Tuning a nanobody against an HMA domain-containing protein

The target is an HMA domain-containing protein from Actinomycetes: MNKTFEVKGMTCGHCEGRVTSEILTIPGVTEVIASAEKANVIVESEVEISQESIELAVQRAGYSVVK

The starting nanobody, numbered sequentially along its chain: QVQLVESGGGLVQAGGSLRLSCAVSGRTDNVRQVGWFRQAPGKEREFVATINLISDETLYADSVKGRFTISRDTAKNMVFLQMNSLKIEDTALYYCAVWRLRITADGSPRLDLDYWGQGTQVTVSS

The two are predicted to dock like this:
Amino acid sequence: MNKTFEVKGMTCGHCEGRVTSEILTIPGVTEVIASAEKANVIVESEVEISQESIELAVQRAGYSVVK
Amino acid sequence: QVQLVESGGGLVQAGGSLRLSCAVSGRTDNVRQVGWFRQAPGKEREFVATINLISDETLYADSVKGRFTISRDTAKNMVFLQMNSLKIEDTALYYCAVWRLRITADGSPRLDLDYWGQGTQVTVSS
Repeated sequence: MNKTFEVKGMTCGHCEGRVTSEILTIPGVTEVIASAEKANVIVESEVEISQESIELAVQRAGYSVVK
Repeated sequence: QVQLVESGGGLVQAGGSLRLSCAVSGRTDNVRQVGWFRQAPGKEREFVATINLISDETLYADSVKGRFTISRDTAKNMVFLQMNSLKIEDTALYYCAVWRLRITADGSPRLDLDYWGQGTQVTVSS
């Protein structure tokens, strides 16, 4: 299943890599597509992943989820 | 190649406990998550629990949350599923499975669910 999250603060491709790496450490996540241009991240997972888990991972990367 | 061997299944009364083991061997350098699935007769295989080997964080299906605990022993390359407060509906063939890191053609990392054990039967009686 896929979910899209709006992410504030990503301004470059390096930022995309940090967000991707952190979200991939969430159990059940299988693919992450982060876009600084679109200010979002698309997360593919085996099961529904909680909003809280995504928020914490994005915070660890140095950014914040909007919504 | 990755080899997975499950053990610890059996017959147990409702309310009882079992501990399943999964021995992971072979080429394990790109294994990133190890988890458990189960399949009851006439039903589709369903996710039970997984552990991310980088973060050591765990995820559980809602139906088992609070009753099952996944853990690992890194030195022995073992993953465990402790099943407490078992219910009749937990009766199923339990599979260990791995997600391995693959870099796609465009350079993106993806975790592929591509190796499975043979399964160990858990039967919960009233």

All structures and effects described here are model predictions, unverified by experiment.

1. How would Trp99→Arg/Ser108→Ala change the interaction with the target? Prediction: it would weaken it. In the parent, our best design so far, Trp99 of the CDR3 loop hydrogen-bonds to and rests against target Glu46, while Ser108 has no lasting contact. Arginine could pair with that glutamate, but the model cannot place this mutant reliably, leaving the cause open.

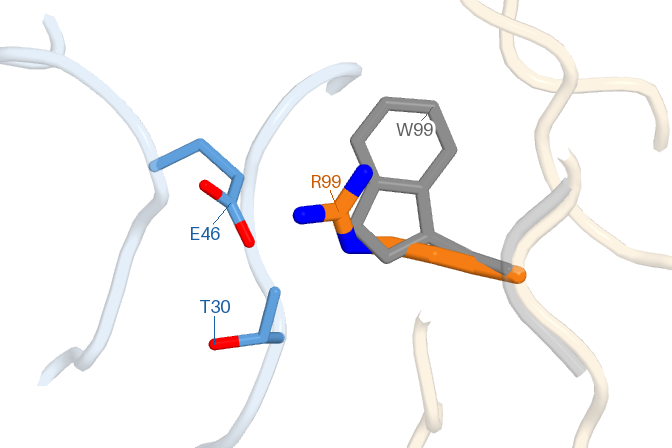
Trp99→Arg overlaid on the parent's pose, with the old side chain gray, the new one orange, and target Thr30 and Glu46 blue. The close-ups each come from a single predicted structure, whose polar contacts are dashed; only those that persist from model to model count as bonds in the text.

2. Is binding enhanced by Gln33→Ser/Glu57→Ile/Leu111→Ala/Leu113→Ile? Prediction: no, diminished. The parent's Gln33 (CDR1) and Glu57 (CDR2) both touch target Pro27, and Gln33 hydrogen-bonds to the backbone of target Gly28 and Val29. In CDR3, Leu111 pairs backbones with target Thr30, and Leu113 grazes target Glu46. Shortening residues 33 and 111 may remove support, though the mutant's position is too uncertain to tell.

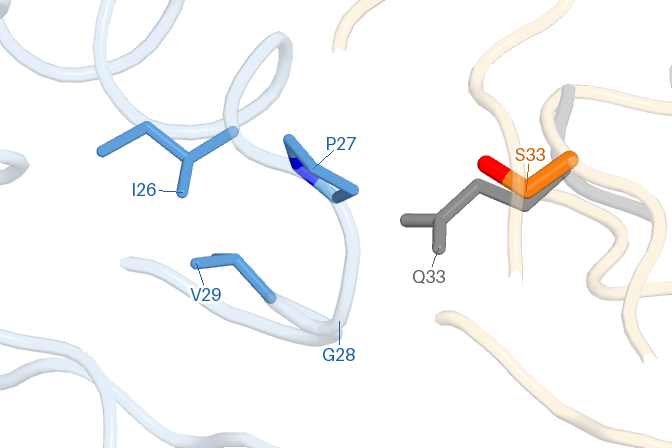
Gln33→Ser overlaid on the parent's pose, beside target Ile26, Pro27, Gly28 and Val29.

3. Does binding get worse or better with Asn52→Tyr/Leu113→His? Prediction: worse, most likely. Asn52 in CDR2 hydrogen-bonds to the backbone of target Leu24 and Thr25, at the end of a helix. A bulky tyrosine could struggle to copy that close fit, but the peripheral Leu113 changes too, and no dependable complex emerges.

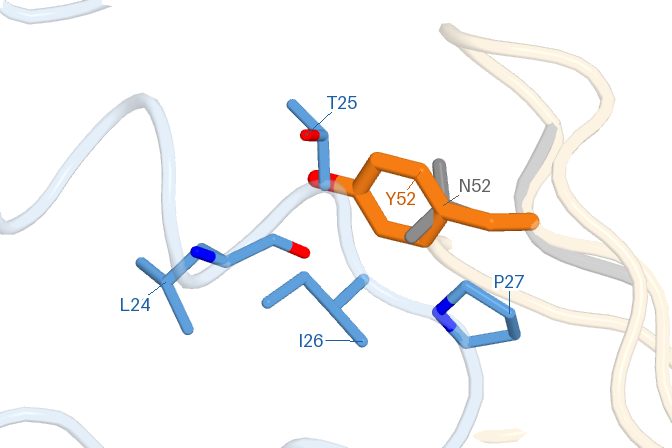
Asn52→Tyr overlaid on the parent's pose, near target Leu24, Thr25, Ile26 and Pro27.

4. What would you expect from Glu57→Leu/Pro109→Trp? Prediction: stronger binding, probably. Pro109 in CDR3 touches only target Leu24, whereas tryptophan spreads across Thr20, Ser21 and Leu24 on the target's helix. Its backbone also hydrogen-bonds to the target's strand at Val32, and proline lacks the NH that such pairing can use. Leu57 keeps the contact with target Pro27, now as a nonpolar partner. Binder Ser108 gains target Glu31 and Ile33, while Gln33 and framework Phe47 lose contacts. The swaps share the credit, and this mutant becomes the parent.

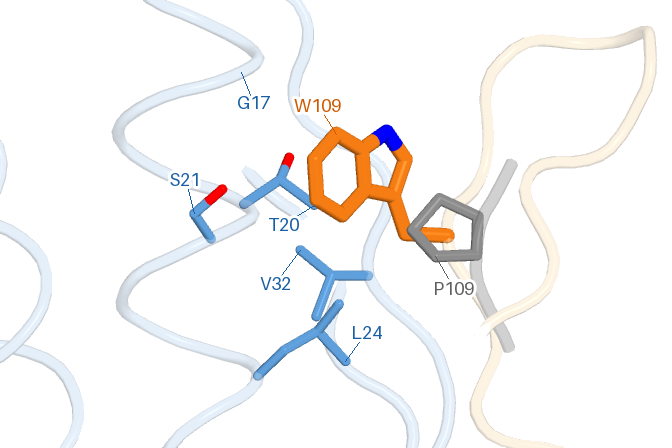
Pro109→Trp with target Gly17, Thr20, Ser21, Leu24 and Val32.

5. What does Gln33→Glu/Trp99→Arg do to affinity? Prediction: it raises it. Trp99 has no stable contact in this parent, but Arg99 forms a salt bridge with target Glu46. Residue 33 only skims the target's loop around Pro27, before and after. The charge pair is the likelier explanation, although the same arginine did not help mutant 1, so context seems to matter. Both swaps carry forward.

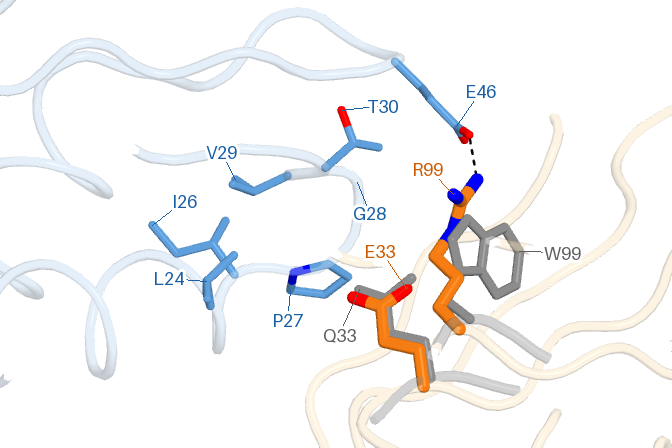
Gln33→Glu/Trp99→Arg with target Leu24, Ile26 through Thr30, and Glu46.

6. How would Glu33→Asp/Arg99→Trp/Arg100→Thr/Trp109→Leu change the interaction? Prediction: it would weaken it greatly. Trp99 hydrogen-bonds to target Glu46 but cannot form the salt bridge. Leu109 keeps target Thr20 and Leu24 while losing Gly17, Ser21 and the backbone bond to Val32, and binder Ser108 lets go of the target's strand. Asp33 remains marginal and residue 100 stays off the interface, so the losses around 99 and 109 are the main suspects.

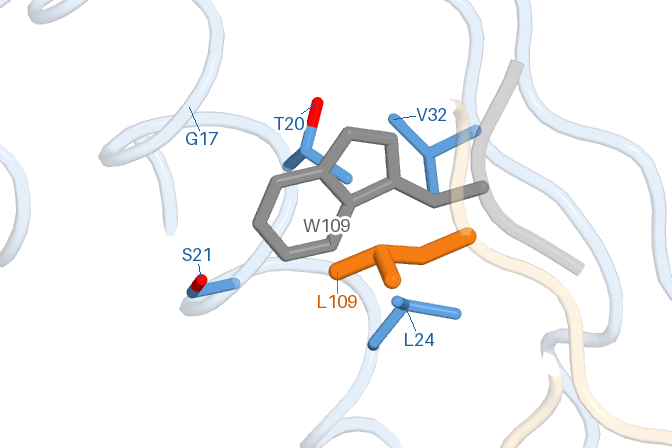
Trp109→Leu with target Gly17, Thr20, Ser21, Leu24 and Val32.

7. Is binding enhanced by Ile54→Ala/Ser108→Ala? Prediction: no, essentially unaltered. Ala54 in CDR2 only brushes target Thr25, which isoleucine leans on. Ala108 gives up serine's hydrogen bond to target Glu31 but still sits against Glu31 and Ile33. Elsewhere, binder Glu33 gains a hydrogen bond to the backbone of target Gly28, and Trp109 loses target Ser21. Neither the larger side chain nor the hydroxyl looks essential. The parent stays.

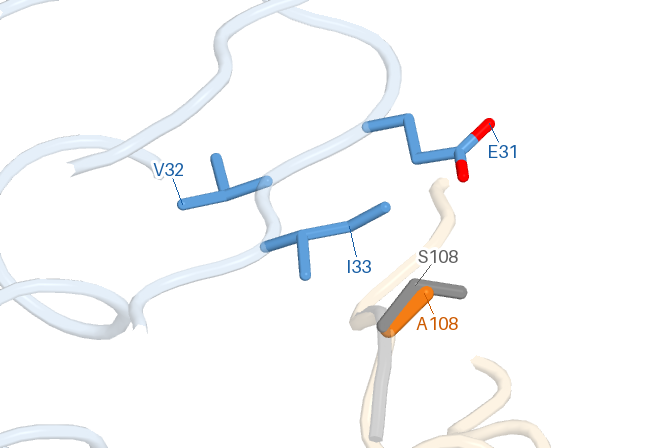
Ser108→Ala beside target Glu31, Val32 and Ile33.

8. Does binding get worse or better with Leu59→Asn/Trp109→Asn? Prediction: much worse, most likely. Asn59 in CDR2 keeps leucine's contacts with target Pro27 and Val47 and adds a hydrogen bond to Pro27's backbone. Asn109 retains the backbone bond to target Val32 but misses Gly17 and Ser21. Small gains elsewhere do not compensate. Both swaps put polar amides on largely nonpolar patches, which suggests that hydrogen bonds cannot replace hydrophobic coverage here.

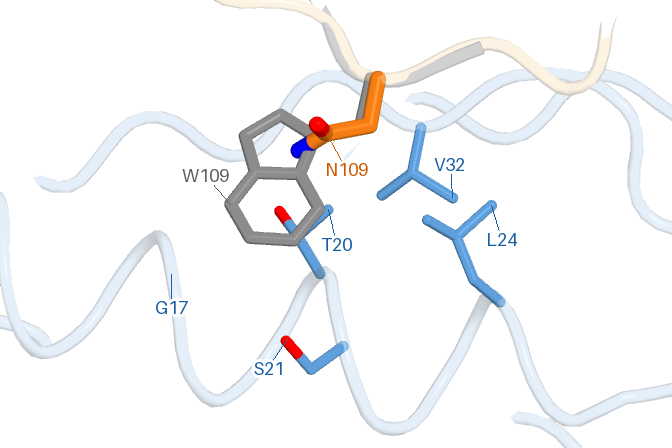
Trp109→Asn with target Gly17, Thr20, Ser21, Leu24 and Val32.

9. What would you expect from Ser55→Asn/Ser108→Leu/Trp109→Tyr/Leu111→Met? Prediction: far weaker binding. In the parent, Ser55 of CDR2 hydrogen-bonds to the backbone of target Thr25, while residues 108, 109 and 111 line the target's strand and helix. Tyrosine is still aromatic and methionine still hydrophobic, yet the model finds no convincing arrangement, and no single swap can be blamed.

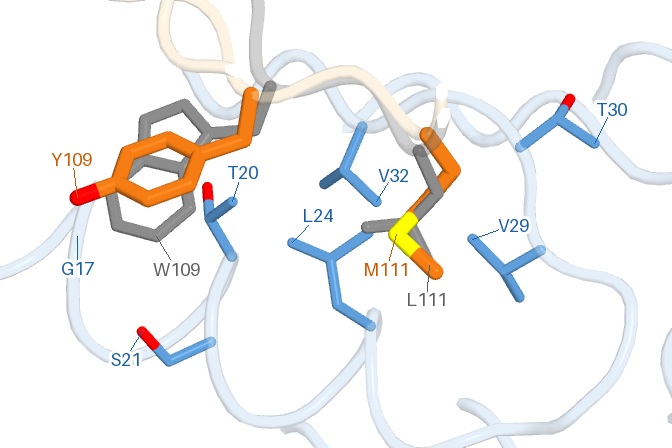
Trp109→Tyr/Leu111→Met with target residues including Thr20, Leu24, Thr30 and Val32.

10. What does Arg110→Gly/Leu111→Ile do to affinity? Prediction: it lowers it sharply. Arg110 in CDR3 lies against target Glu31, and Leu111 touches target Leu24 while pairing backbones with Thr30. Glycine adds flexibility and isoleucine branches closer to the backbone, so either might disturb the strand pairing. That remains a guess, because the mutant cannot be reliably positioned.

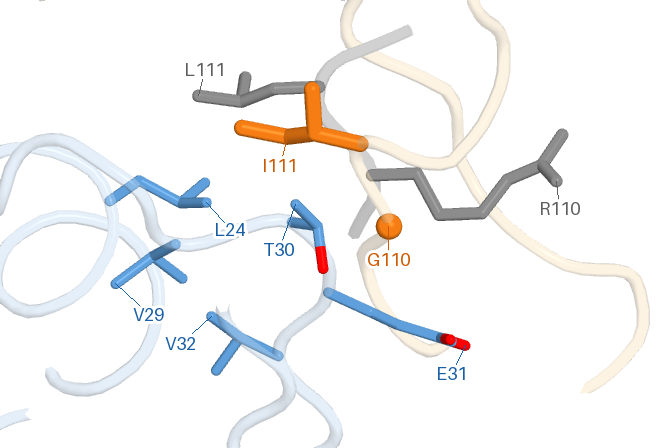
Arg110→Gly/Leu111→Ile with target Leu24 and Val29 through Val32.

11. How would Ser55→Leu/Leu57→Ile/Ser108→Ala/Leu111→Met change the interaction? Prediction: it would weaken it severely. Leu55 has no hydroxyl to offer the backbone of target Thr25, and the side chains facing target Pro27 and Leu24 change shape. No trustworthy complex results. Ala108 is tolerated in mutant 7, so suspicion falls on the other three swaps.

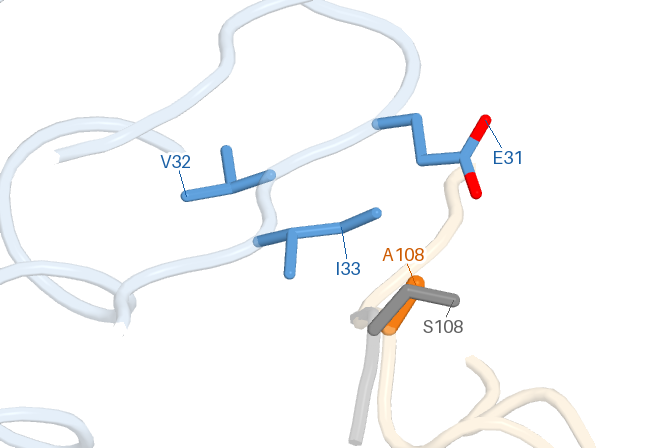
Ser108→Ala next to target Glu31, Val32 and Ile33.

12. Is binding enhanced by Leu57→Tyr/Thr58→Ala? Prediction: no, diminished. Tyr57 meets target Pro27 as leucine does, and residue 58 only grazes it either way. Binder Trp109 loses target Ser21, while Glu33 and Arg99 gain a little contact. Mutant 7 shows similar shifts without a penalty, so the contacts do not explain this drop.

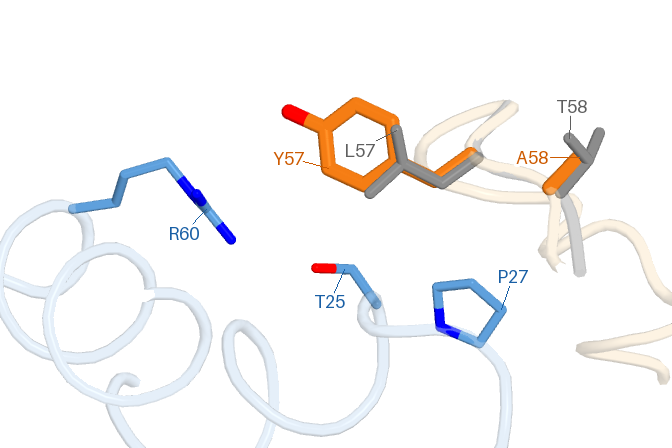
Leu57→Tyr/Thr58→Ala with target Thr25, Pro27 and Arg60.

13. Does binding get worse or better with Leu57→Asn/Asp106→Tyr/Ser108→Val/Leu111→Gln? Prediction: far worse, most likely. The leucines covering target Pro27 and Leu24 both turn polar, and a branched valine replaces the serine beside target Glu31. Asp106 has no regular partner to lose. Lost hydrophobic contact is a plausible cause, but the mutant's placement is too doubtful to check.

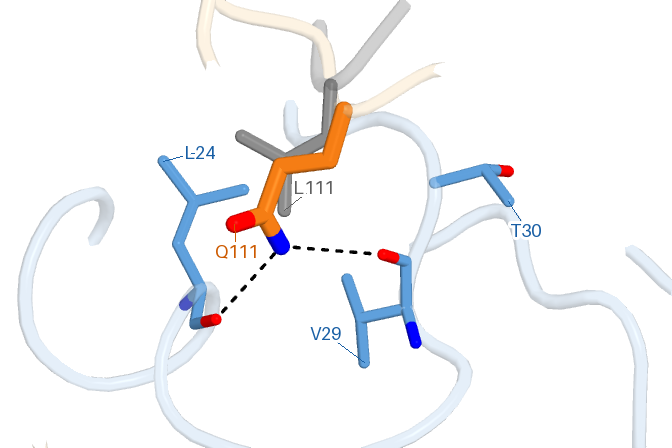
Leu111→Gln with target Leu24, Val29 and Thr30.

14. What would you expect from Glu33→Asp/Leu57→Phe? Prediction: much weaker binding. Glu33 only skirts the target's loop, and Leu57 rests on target Pro27. The swaps look mild, yet the model settles on no clear binding mode. Together with mutant 12, this hints that position 57 dislikes aromatic rings, though Asp33 could also be responsible.

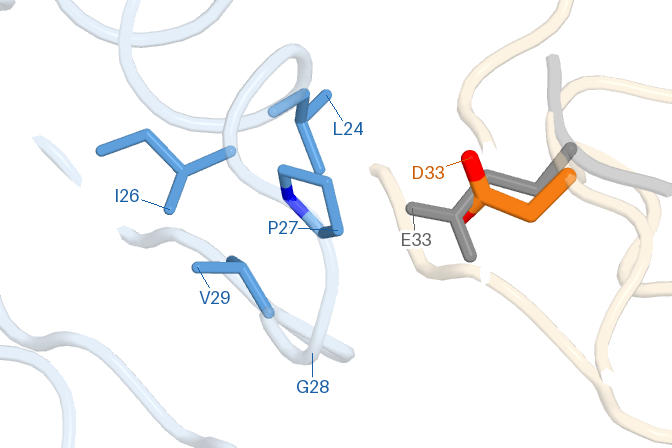
Glu33→Asp with target Leu24 and Ile26 through Val29.

15. What does Ile54→Ala/Arg100→Thr/Thr104→Leu/Ser108→Ala do to affinity? Prediction: it raises it. As in mutant 7, Ala54 eases off target Thr25, and Ala108 touches target Glu31 and Ile33 without serine's hydrogen bond. That pair alone is neutral, which points to the added swaps at 100 and 104. Neither CDR3 position holds a contact before or after, so any effect is presumably indirect, perhaps through loop shape. This mutant becomes the parent.

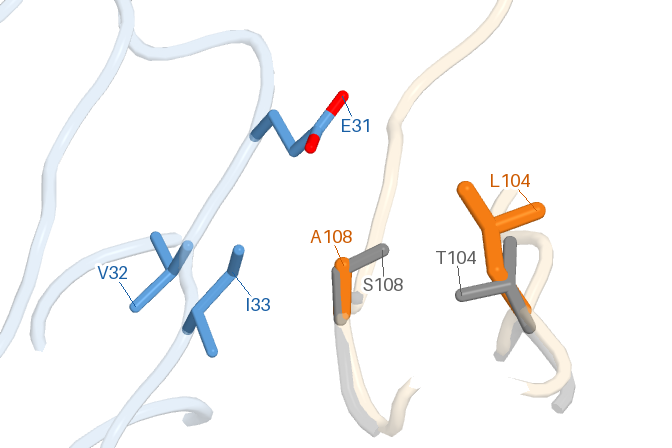
Thr104→Leu/Ser108→Ala with target Glu31, Val32 and Ile33.

16. How would Thr50→Leu/Ser55→Asp/Arg110→Asn/Leu111→Ile change the interaction? Prediction: it would weaken it greatly. Thr50 in CDR2 is only on the fringe of target Pro27, but Ser55, Arg110 and Leu111 hold target Thr25, Glu31 and Thr30. Aspartate may be repelled by the backbone carbonyl of Thr25, and asparagine removes a positive charge beside Glu31. The complex is too poorly defined to separate these effects.

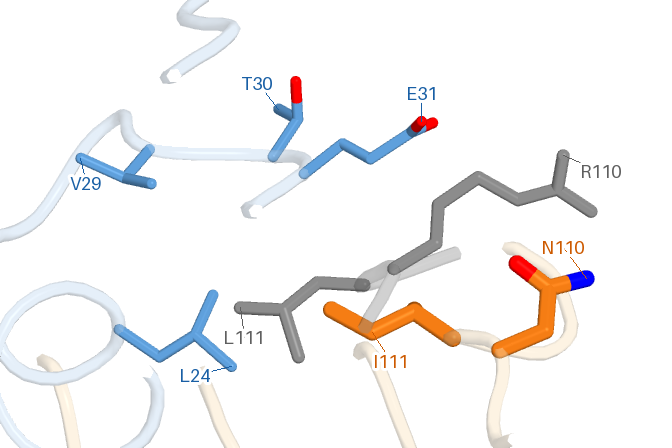
Arg110→Asn/Leu111→Ile overlaid on the parent's pose, with target Leu24, Val29, Thr30 and Glu31.

17. Is binding enhanced by Arg99→Trp/Trp109→Arg? Prediction: no, greatly diminished. The exchange removes the charge that pairs with target Glu46 and puts one where the indole ring covers target Thr20, Ser21 and Leu24. The model offers no credible fit. Composition is unchanged, so where each side chain sits appears to be what counts.

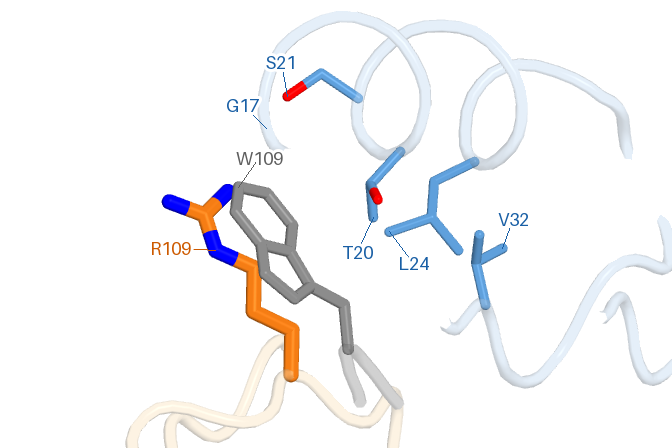
Trp109→Arg overlaid on the parent's pose, with target Gly17, Thr20, Ser21, Leu24 and Val32.

The best design overall is mutant 15, which has a confidently modelled interface and is predicted to bind far better than the start. It carries Gln33→Glu/Ile54→Ala/Glu57→Leu/Trp99→Arg/Arg100→Thr/Thr104→Leu/Ser108→Ala/Pro109→Trp.

Its sequence: QVQLVESGGGLVQAGGSLRLSCAVSGRTDNVREVGWFRQAPGKEREFVATINLASDLTLYADSVKGRFTISRDTAKNMVFLQMNSLKIEDTALYYCAVRTLRILADGAWRLDLDYWGQGTQVTVSS

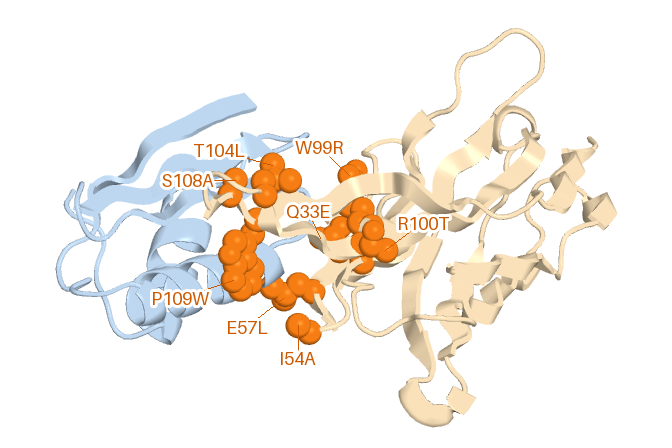
The final complex, with the target pale blue, the binder pale orange, and side chains that differ from the start as orange spheres.

So what does this target want? The predictions favor a CDR3 that pairs backbones with target Thr30 and Val32 while covering the neighboring helix. That means tryptophan at binder position 109 over target Thr20, Ser21 and Leu24, and leucine at 111 against target Leu24. They favor arginine at 110 beside target Glu31, a small residue at 108 and, with Trp109 in place, arginine at 99 to pair with target Glu46. In CDR2, they favor compact, polar Asn52 and Ser55 for the backbone of target Leu24 and Thr25, with leucines at 57 and 59 over target Pro27 and, for 59, Val47.

They argue against replacing Trp109 or Leu111, even with similar residues, changing Ser55 or Arg110, making the CDR2 leucines polar, or putting an aromatic ring at 52 or 57. Every mutant changes several positions at once, so these preferences are inferred from combinations.